# Mutating a nanobody against a PemK-like, MazF-like toxin

The target is a PemK-like, MazF-like toxin of a type II toxin-antitoxin system from Bacillales.

Target sequence: MYVEIGDIFWFDVTYPSTGETETRPVVIIDIIDDTPVFATFATITGSNIKDFNDRFDKWKVPLFQWEHAGLEKGSYVKANCIAQVEASAFKKEDYIGKIHPYDLKNVNKKVEEFINSEEDPW

Starting nanobody, numbered sequentially: DVQLVESGGGLVQPGGSLRLSCAASGDIFGILLMGWYRQAPGKQRELVATITFLGGTNYADSVKGRFTISRDNAKNTVYLQMNSLRPEDTAVYYCNARKLINMSSTENYWGQGTLVTVSS

Backbone model:
Amino acid sequence: MYVEIGDIFWFDVTYPSTGETETRPVVIIDIIDDTPVFATFATITGSNIKDFNDRFDKWKVPLFQWEHAGLEKGSYVKANCIAQVEASAFKKEDYIGKIHPYDLKNVNKKVEEFINSEEDPW
Amino acid sequence: DVQLVESGGGLVQPGGSLRLSCAASGDIFGILLMGWYRQAPGKQRELVATITFLGGTNYADSVKGRFTISRDNAKNTVYLQMNSLRPEDTAVYYCNARKLINMSSTENYWGQGTLVTVSS
């Protein structure tokens, strides 16, 4: 499967803290063109007013152009919830759309802040 | 594991330049950040420069404008171009890589260091 930076896919994400798997949108933020090809993604979550801790998560990045990207509701990228998988793990039928360039810029900035914080992911 | 091999250190006169290289090999999957630290005799190891997998750079104030970090992804190598060197830049320079070791953990890997001496 060919993937590009900024592509958004439905993907089965297994959370390290709980072991629970959820299908949710993820955005491709980096490609390592090796054998095999690897993709780095960050997870996308919807707005959730019921989760007070979620509101104050310093690693959330709002997607201002979420509808243009093909998402169904106001959405955030979790800049600390990043992972790397083989690009072949993504399926064409799971494609949602492409993140707007301005939103991607904001995501990348927050991911860099996360990396420099030296906090563990997830 | 990741192996980091530094090169390019040496003796140079004040005002001179050197370029350090750090080649990463082994299991390089998941490297988030690479960088250079230095340690002068009797002093603590200090950050010099870092570059993220997204290309963002960060510099210690003491080297801004004189040093430039860069990366060649095809060679899994980072470089430190050191210009306008001063005697206080004399130190052992260490390459560092911070790597994902699973979804929720990272680990730092260090090179053996390369000596830079700035002296007339």

All structures and binding outcomes here are computed predictions, and none comes from an experiment.

1. The first mutant combines Gly30Ser in CDR1 with Arg98Gly in CDR3. In the starting design, our first incumbent, the Gly30 backbone hydrogen-bonds to target Gln84, and Arg98 to the backbone of target Glu118 and Glu119. Predicted binding deteriorates sharply. No reliable pose emerges, so losing the arginine's hydrogen bonds is only a plausible cause. Both mutations are dropped.

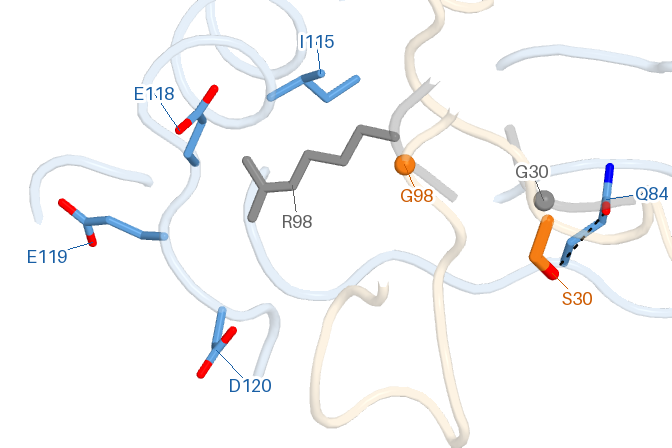
Arg98Gly and Gly30Ser near target Gln84, Glu118 and Glu119, with old side chains gray, new ones orange and target residues blue. In every panel, a dashed line is a polar contact in that particular model; the text goes by what most predictions agree on, which may be fewer bonds.

2. Next come Leu33Lys in CDR1 and Asn58Lys in CDR2. Leu33 rests against target Ile115, while Asn58 has no lasting contact. This binder is a stronger predicted hit and becomes the incumbent. Lys33 keeps the packing and adds a salt bridge to target Glu118, whereas Lys58 only grazes target Asn116. Lysine probably suits position 33 because it offers both a hydrocarbon stem and a positive tip, though neither mutation is tested alone.

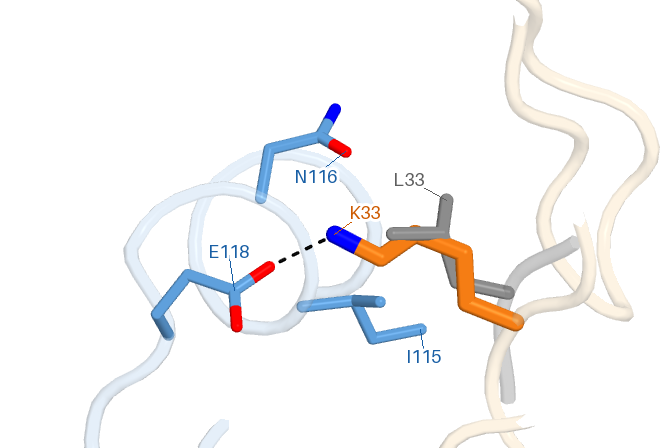
Leu33Lys beside target Ile115, Asn116 and Glu118.

3. Phe53Ala in CDR2 is paired with Arg98Gln. Phe53 lies against target Ile29, Asp30, Val111 and Ile115, and Arg98 holds target Glu118 by a salt bridge and a hydrogen bond. Modelled binding strength seems lower than for the incumbent, which stays. Ala53 merely brushes target Asp30, and Gln98 hardly reaches target Ile115 and Glu118. Alanine probably leaves a largely hydrophobic patch underfilled, and the lost charge may add to the cost.

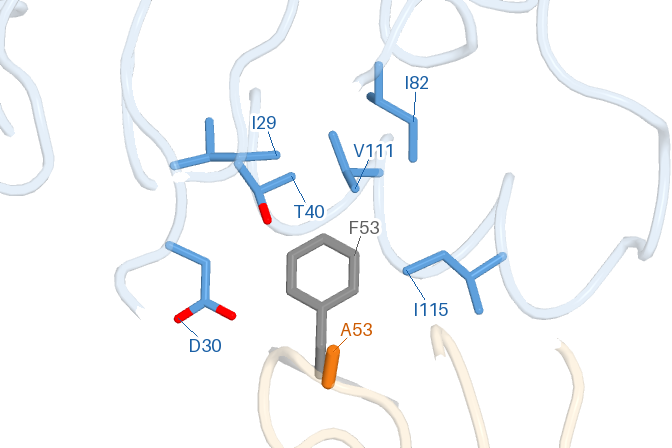
Phe53Ala among target Ile29, Asp30, Val111 and Ile115.

4. Phe53Leu changes the residue on that same patch, while Ser104Gly removes a CDR3 side chain that leans on target Pro16. The prediction is a probable improvement, and both mutations are carried forward. Leu53 contacts target Asp30, Thr40 and Ile115, while Gly104 makes only glancing contacts. Binder Leu32 now meets target Ile82, and binder Thr106 hydrogen-bonds to target Asp120. Leucine apparently supplies enough nonpolar bulk, and glycine may help CDR3 settle.

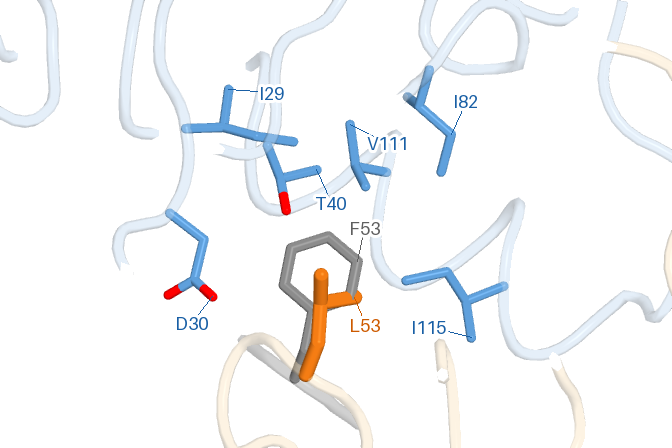
Phe53Leu among target Ile29, Asp30, Thr40, Val111 and Ile115.

5. Met103Ile and Ser105Val both alter CDR3. Met103 nestles against target Pro16, Ala83 and Trp122, with a backbone hydrogen bond to the tryptophan, and Ser105 skims target Asp120 and Pro121. With these mutations, affinity is expected to decrease greatly, so neither is kept. Ile103 loses the alanine contact and the hydrogen bond, and Val105 has no stable partner. Branched, nonpolar side chains at both sites may disturb the loop, but this pair cannot show which matters more.

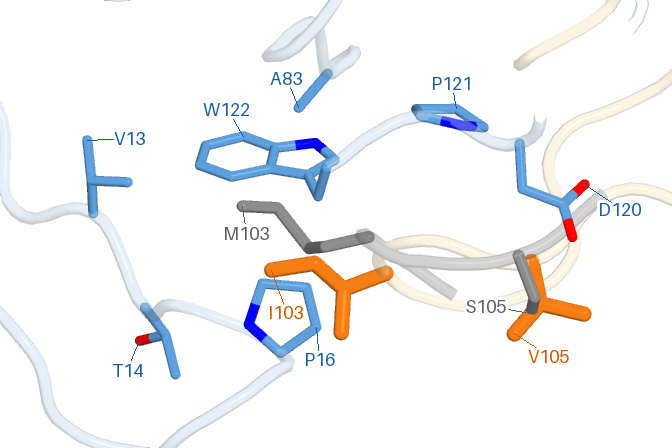
Met103Ile and Ser105Val near target Pro16, Ala83, Asp120, Pro121 and Trp122.

6. Leu54Pro and Gly55Arg change neighbours in CDR2. Leu54 covers Asn108, Val111 and Glu112 on a target helix, and Gly55 just reaches that glutamate. The computed binding outlook is strongly negative, and the incumbent stands. Pro54 contacts target Asp30 instead, and Arg55 hydrogen-bonds to target Asn108. Binder Thr52 loses target Glu112, and binder Leu53 loses target Ile115. Adding proline while removing glycine restricts the backbone, which probably spoils the loop's fit to the helix.

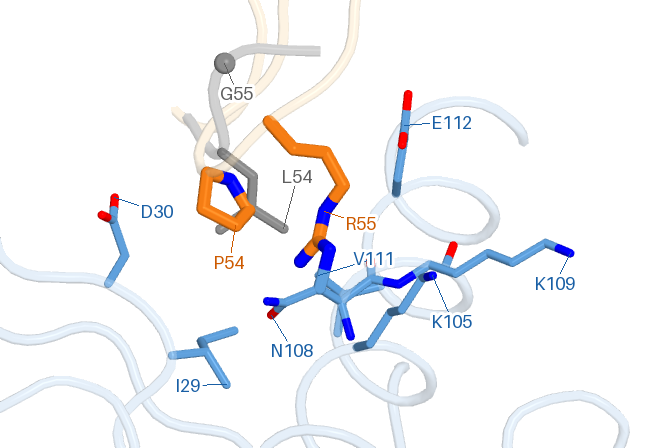
Leu54Pro and Gly55Arg beside target Asp30, Asn108, Val111 and Glu112.

7. Met103Ile returns with Ile28Thr in CDR1. Ile28 makes no lasting contact, while Met103 sits against target Pro16, Ala83 and Trp122. Predicted binding remains comparable, and the incumbent is retained. Ile103 sheds the same contacts as before, and binder Leu53 leaves target Ile115, but Lys75 in the binder framework gains a salt bridge to target Asp30. This casts suspicion on Ser105Val in mutant 5, unless the new bridge masks a cost of isoleucine.

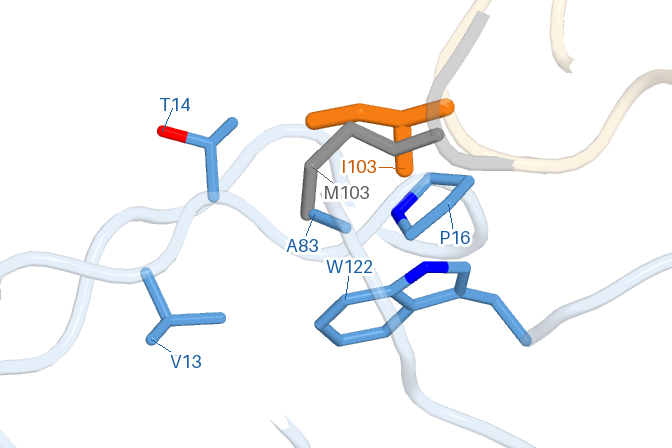
Met103Ile near target Pro16, Ala83 and Trp122.

8. Arg98Val is combined with Gly104Pro. Arg98 hydrogen-bonds to the backbone of target Glu118 and pairs with target Asp120, while Gly104 lightly touches target Pro16 and Asp120 through Trp122. This binder is a far weaker predicted hit than the incumbent and is set aside. It has no dependable pose to inspect. Valine cannot make the arginine's polar contacts, and proline may force an unsuitable bend, so either could be responsible.

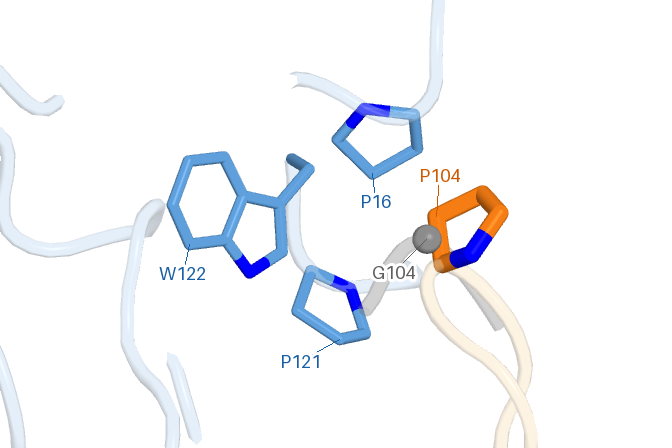
Gly104Pro near target Pro16, Pro121 and Trp122.

9. Arg98Asn shortens the side chain that engages target Glu118 and Asp120, and Ser105Thr enlarges one that grazes target Asp120 and Pro121. Modelled binding strength seems level with the incumbent, so nothing changes hands. Asn98 only brushes target Glu118, Thr105 keeps the serine's light contacts, and binder Thr106 loses its hydrogen bond to target Asp120. Arginine thus appears replaceable here. Since threonine resembles valine in shape, position 105 may care more about a hydroxyl than about branching.

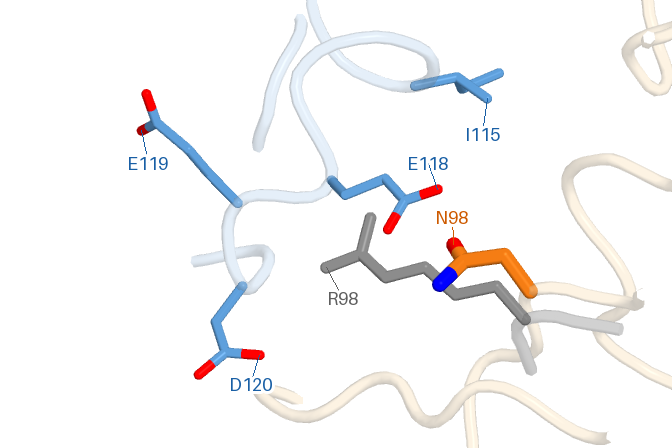
Arg98Asn beside target Ile115, Glu118, Glu119 and Asp120.

10. Ile28Thr and Phe29Ser make CDR1 more polar. Ile28 has no regular partner, and Phe29 rests on target Phe38. The pair is computed to be a probable improvement and joins the incumbent. Thr28 stays free, and Ser29 still meets target Phe38. Binder Lys75 gains a salt bridge to target Asp30 and packing with target Ile32, binder Met103 reaches target Thr14, and binder Leu53 leaves target Ile115. The benefit may come from a small shift in seating, since the bridge also appears in mutant 7 without a net gain.

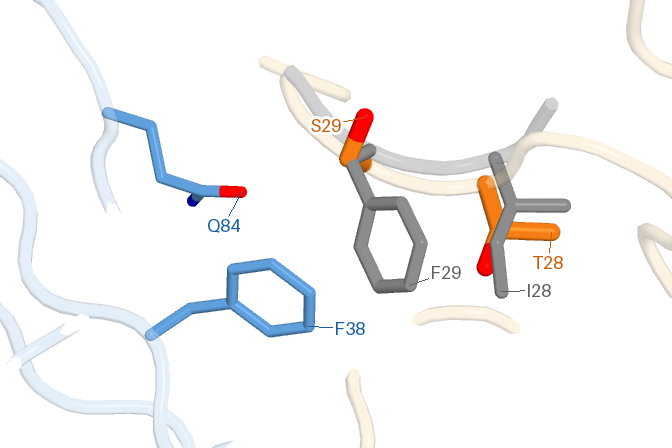
Phe29Ser and Ile28Thr near target Phe38 and Gln84.

11. Leu53Tyr arrives with Ser105Asp. Leu53 contacts target Asp30 and Thr40, and Ser105 skims target Asp120 and Pro121. With this pair, predicted affinity decreases, and the incumbent stays. Tyr53 touches target Asp30, Val111 and Ile115, while Asp105 barely reaches target Pro121. Despite gains elsewhere, binder Thr52 and Leu54 lose some packing. Tyrosine may crowd these neighbours, and aspartate may be repelled by the target's acidic tail.

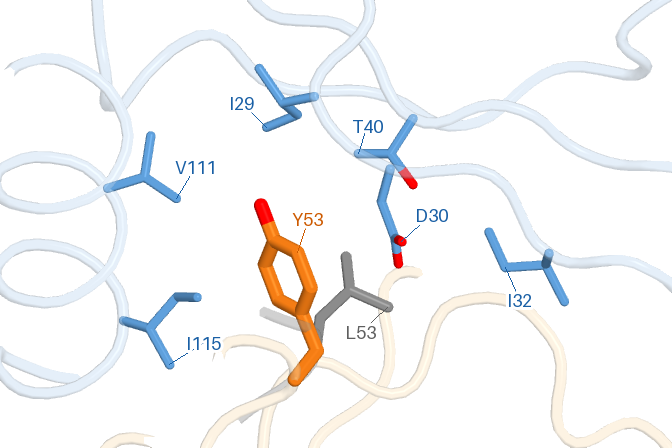
Leu53Tyr among target Asp30, Thr40, Val111 and Ile115.

12. Met103Ile is now paired with Asn108His, also in the binder's CDR3. Met103 lies against target Thr14, Pro16 and Trp122, and binder Asn108 has no persistent contact. The computed outlook is likely neutral, and neither mutation is adopted. Ile103 retains only target Pro16, and binder Thr106 loses its backbone hydrogen bond to target Asp120. Target Glu118 gains a hydrogen bond from His108 and a salt bridge from binder Arg98, which may offset those losses.

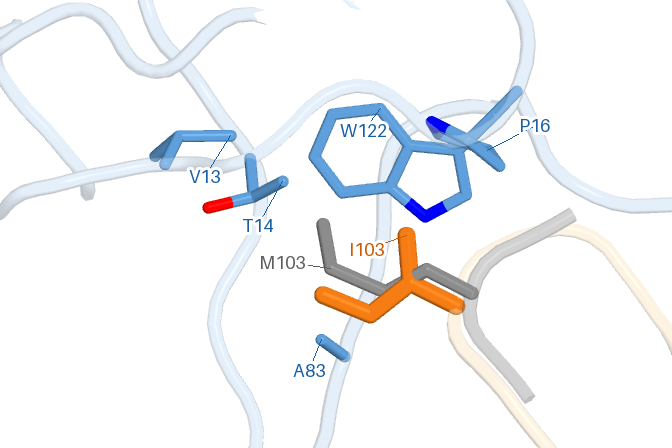
Met103Ile near target Thr14, Pro16 and Trp122.

13. Ser105Tyr and Thr106Arg put larger side chains in CDR3. Ser105 lightly touches target Asp120 and Pro121, while Thr106 rests on that proline and hydrogen-bonds to the aspartate through both backbone and side chain. Predicted binding deteriorates greatly, leaving the incumbent in place. Tyr105 finds no steady partner. Arg106 forms a salt bridge with target Glu118 and bonds to the backbone of target Ile115 and Glu119, but gives up target Asp120. Binder Arg98 also loses hydrogen bonds to the tail's backbone, suggesting that the arginines compete.

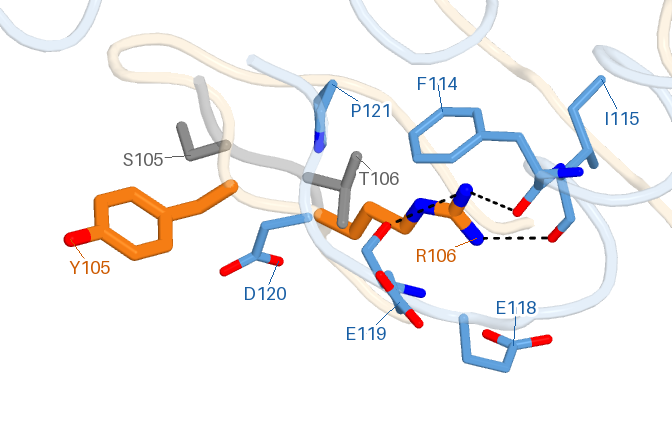
Thr106Arg and Ser105Tyr beside target Ile115 and Glu118 through Pro121.

14. Thr52Val in CDR2 accompanies Arg98Gly. Thr52 hydrogen-bonds to target Glu112 and touches target Ile115. Arg98 bonds to the backbone of target Ile115, Glu118 and Glu119 and pairs with target Asp120. Modelled binding strength seems far lower than for the incumbent, which is kept. No trustworthy pose is found. Valine lacks threonine's hydroxyl and glycine may loosen CDR3, but their effects cannot be separated.

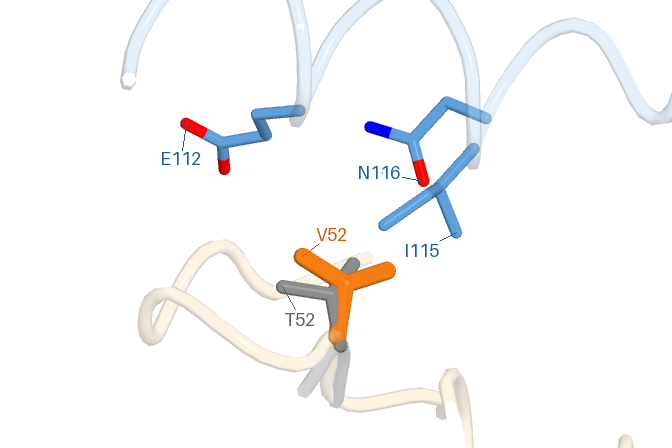
Thr52Val beside target Glu112, Ile115 and Asn116.

15. Gly30Leu and Leu32Asp alter CDR1, where the Gly30 backbone bonds to target Gln84 and Leu32 leans on target Ile82. This binder's predicted strength falls far below the incumbent's, and both mutations are discarded. The pose is too uncertain for contacts to explain the result. Leucine may not fit where glycine approaches the target strand, and aspartate would put a charge against a nonpolar side chain.

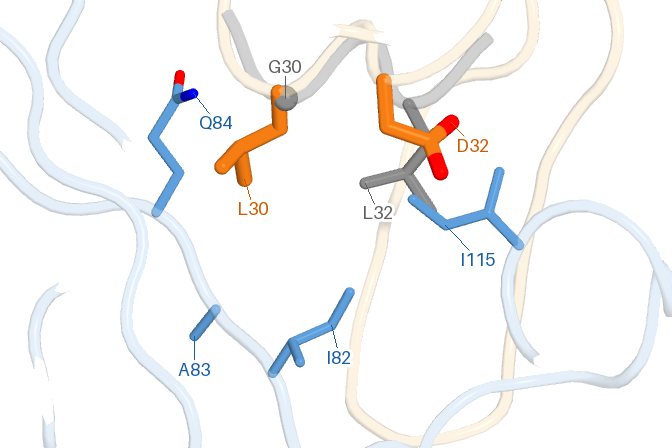
Gly30Leu and Leu32Asp laid onto the incumbent's pose, near target Ile82, Ala83 and Gln84.

The best design carries Ile28Thr, Phe29Ser, Leu33Lys, Phe53Leu, Asn58Lys and Ser104Gly. It is predicted to bind far better than the start, and its interface is modelled with confidence.

Final sequence: DVQLVESGGGLVQPGGSLRLSCAASGDTSGILKMGWYRQAPGKQRELVATITLLGGTKYADSVKGRFTISRDNAKNTVYLQMNSLRPEDTAVYYCNARKLINMGSTENYWGQGTLVTVSS

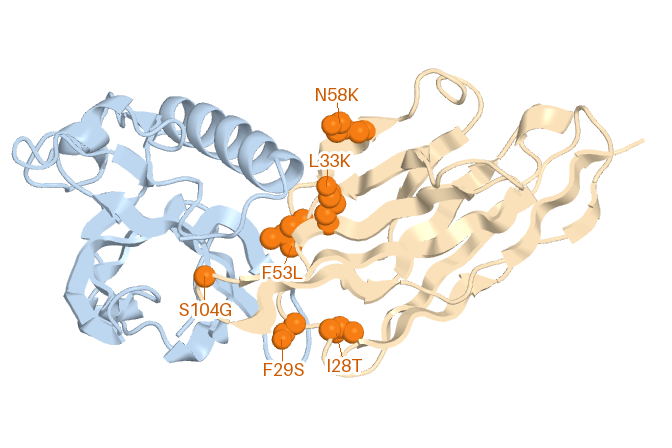
The final complex, with the target pale blue, the binder pale orange and side chains that differ from the start as orange spheres.

For this target, the predictions favor moderate nonpolar packing alongside polar groups that meet its acidic residues. In CDR1, they favor glycine at 30 by target Gln84, leucine at 32 on target Ile82, and lysine at 33 spanning target Ile115 and Glu118. Position 29 needs no aromatic ring. In CDR2, Thr52 and the Gly56 backbone hydrogen-bond to target Glu112, while leucines at 53 and 54 cover the surface around target Asp30, Thr40 and Val111. Framework Lys75 supplies a countercharge for that aspartate.

In CDR3, the predictions favor Arg98 and Thr106 against the target's acidic tail, although asparagine appears tolerated at 98. Binder Leu100 and Met103 provide nonpolar packing around target Pro121, Pro16 and Trp122, with glycine at 104 and a small hydroxyl side chain at 105 completing the loop.

Because all mutations come in pairs, the warnings are provisional. The predictions disfavor designs with alanine or tyrosine at 53, proline at 54 or 104, glycine or valine at 98, valine, aspartate or tyrosine at 105, arginine at 106, or bulk at 30 together with charge at 32.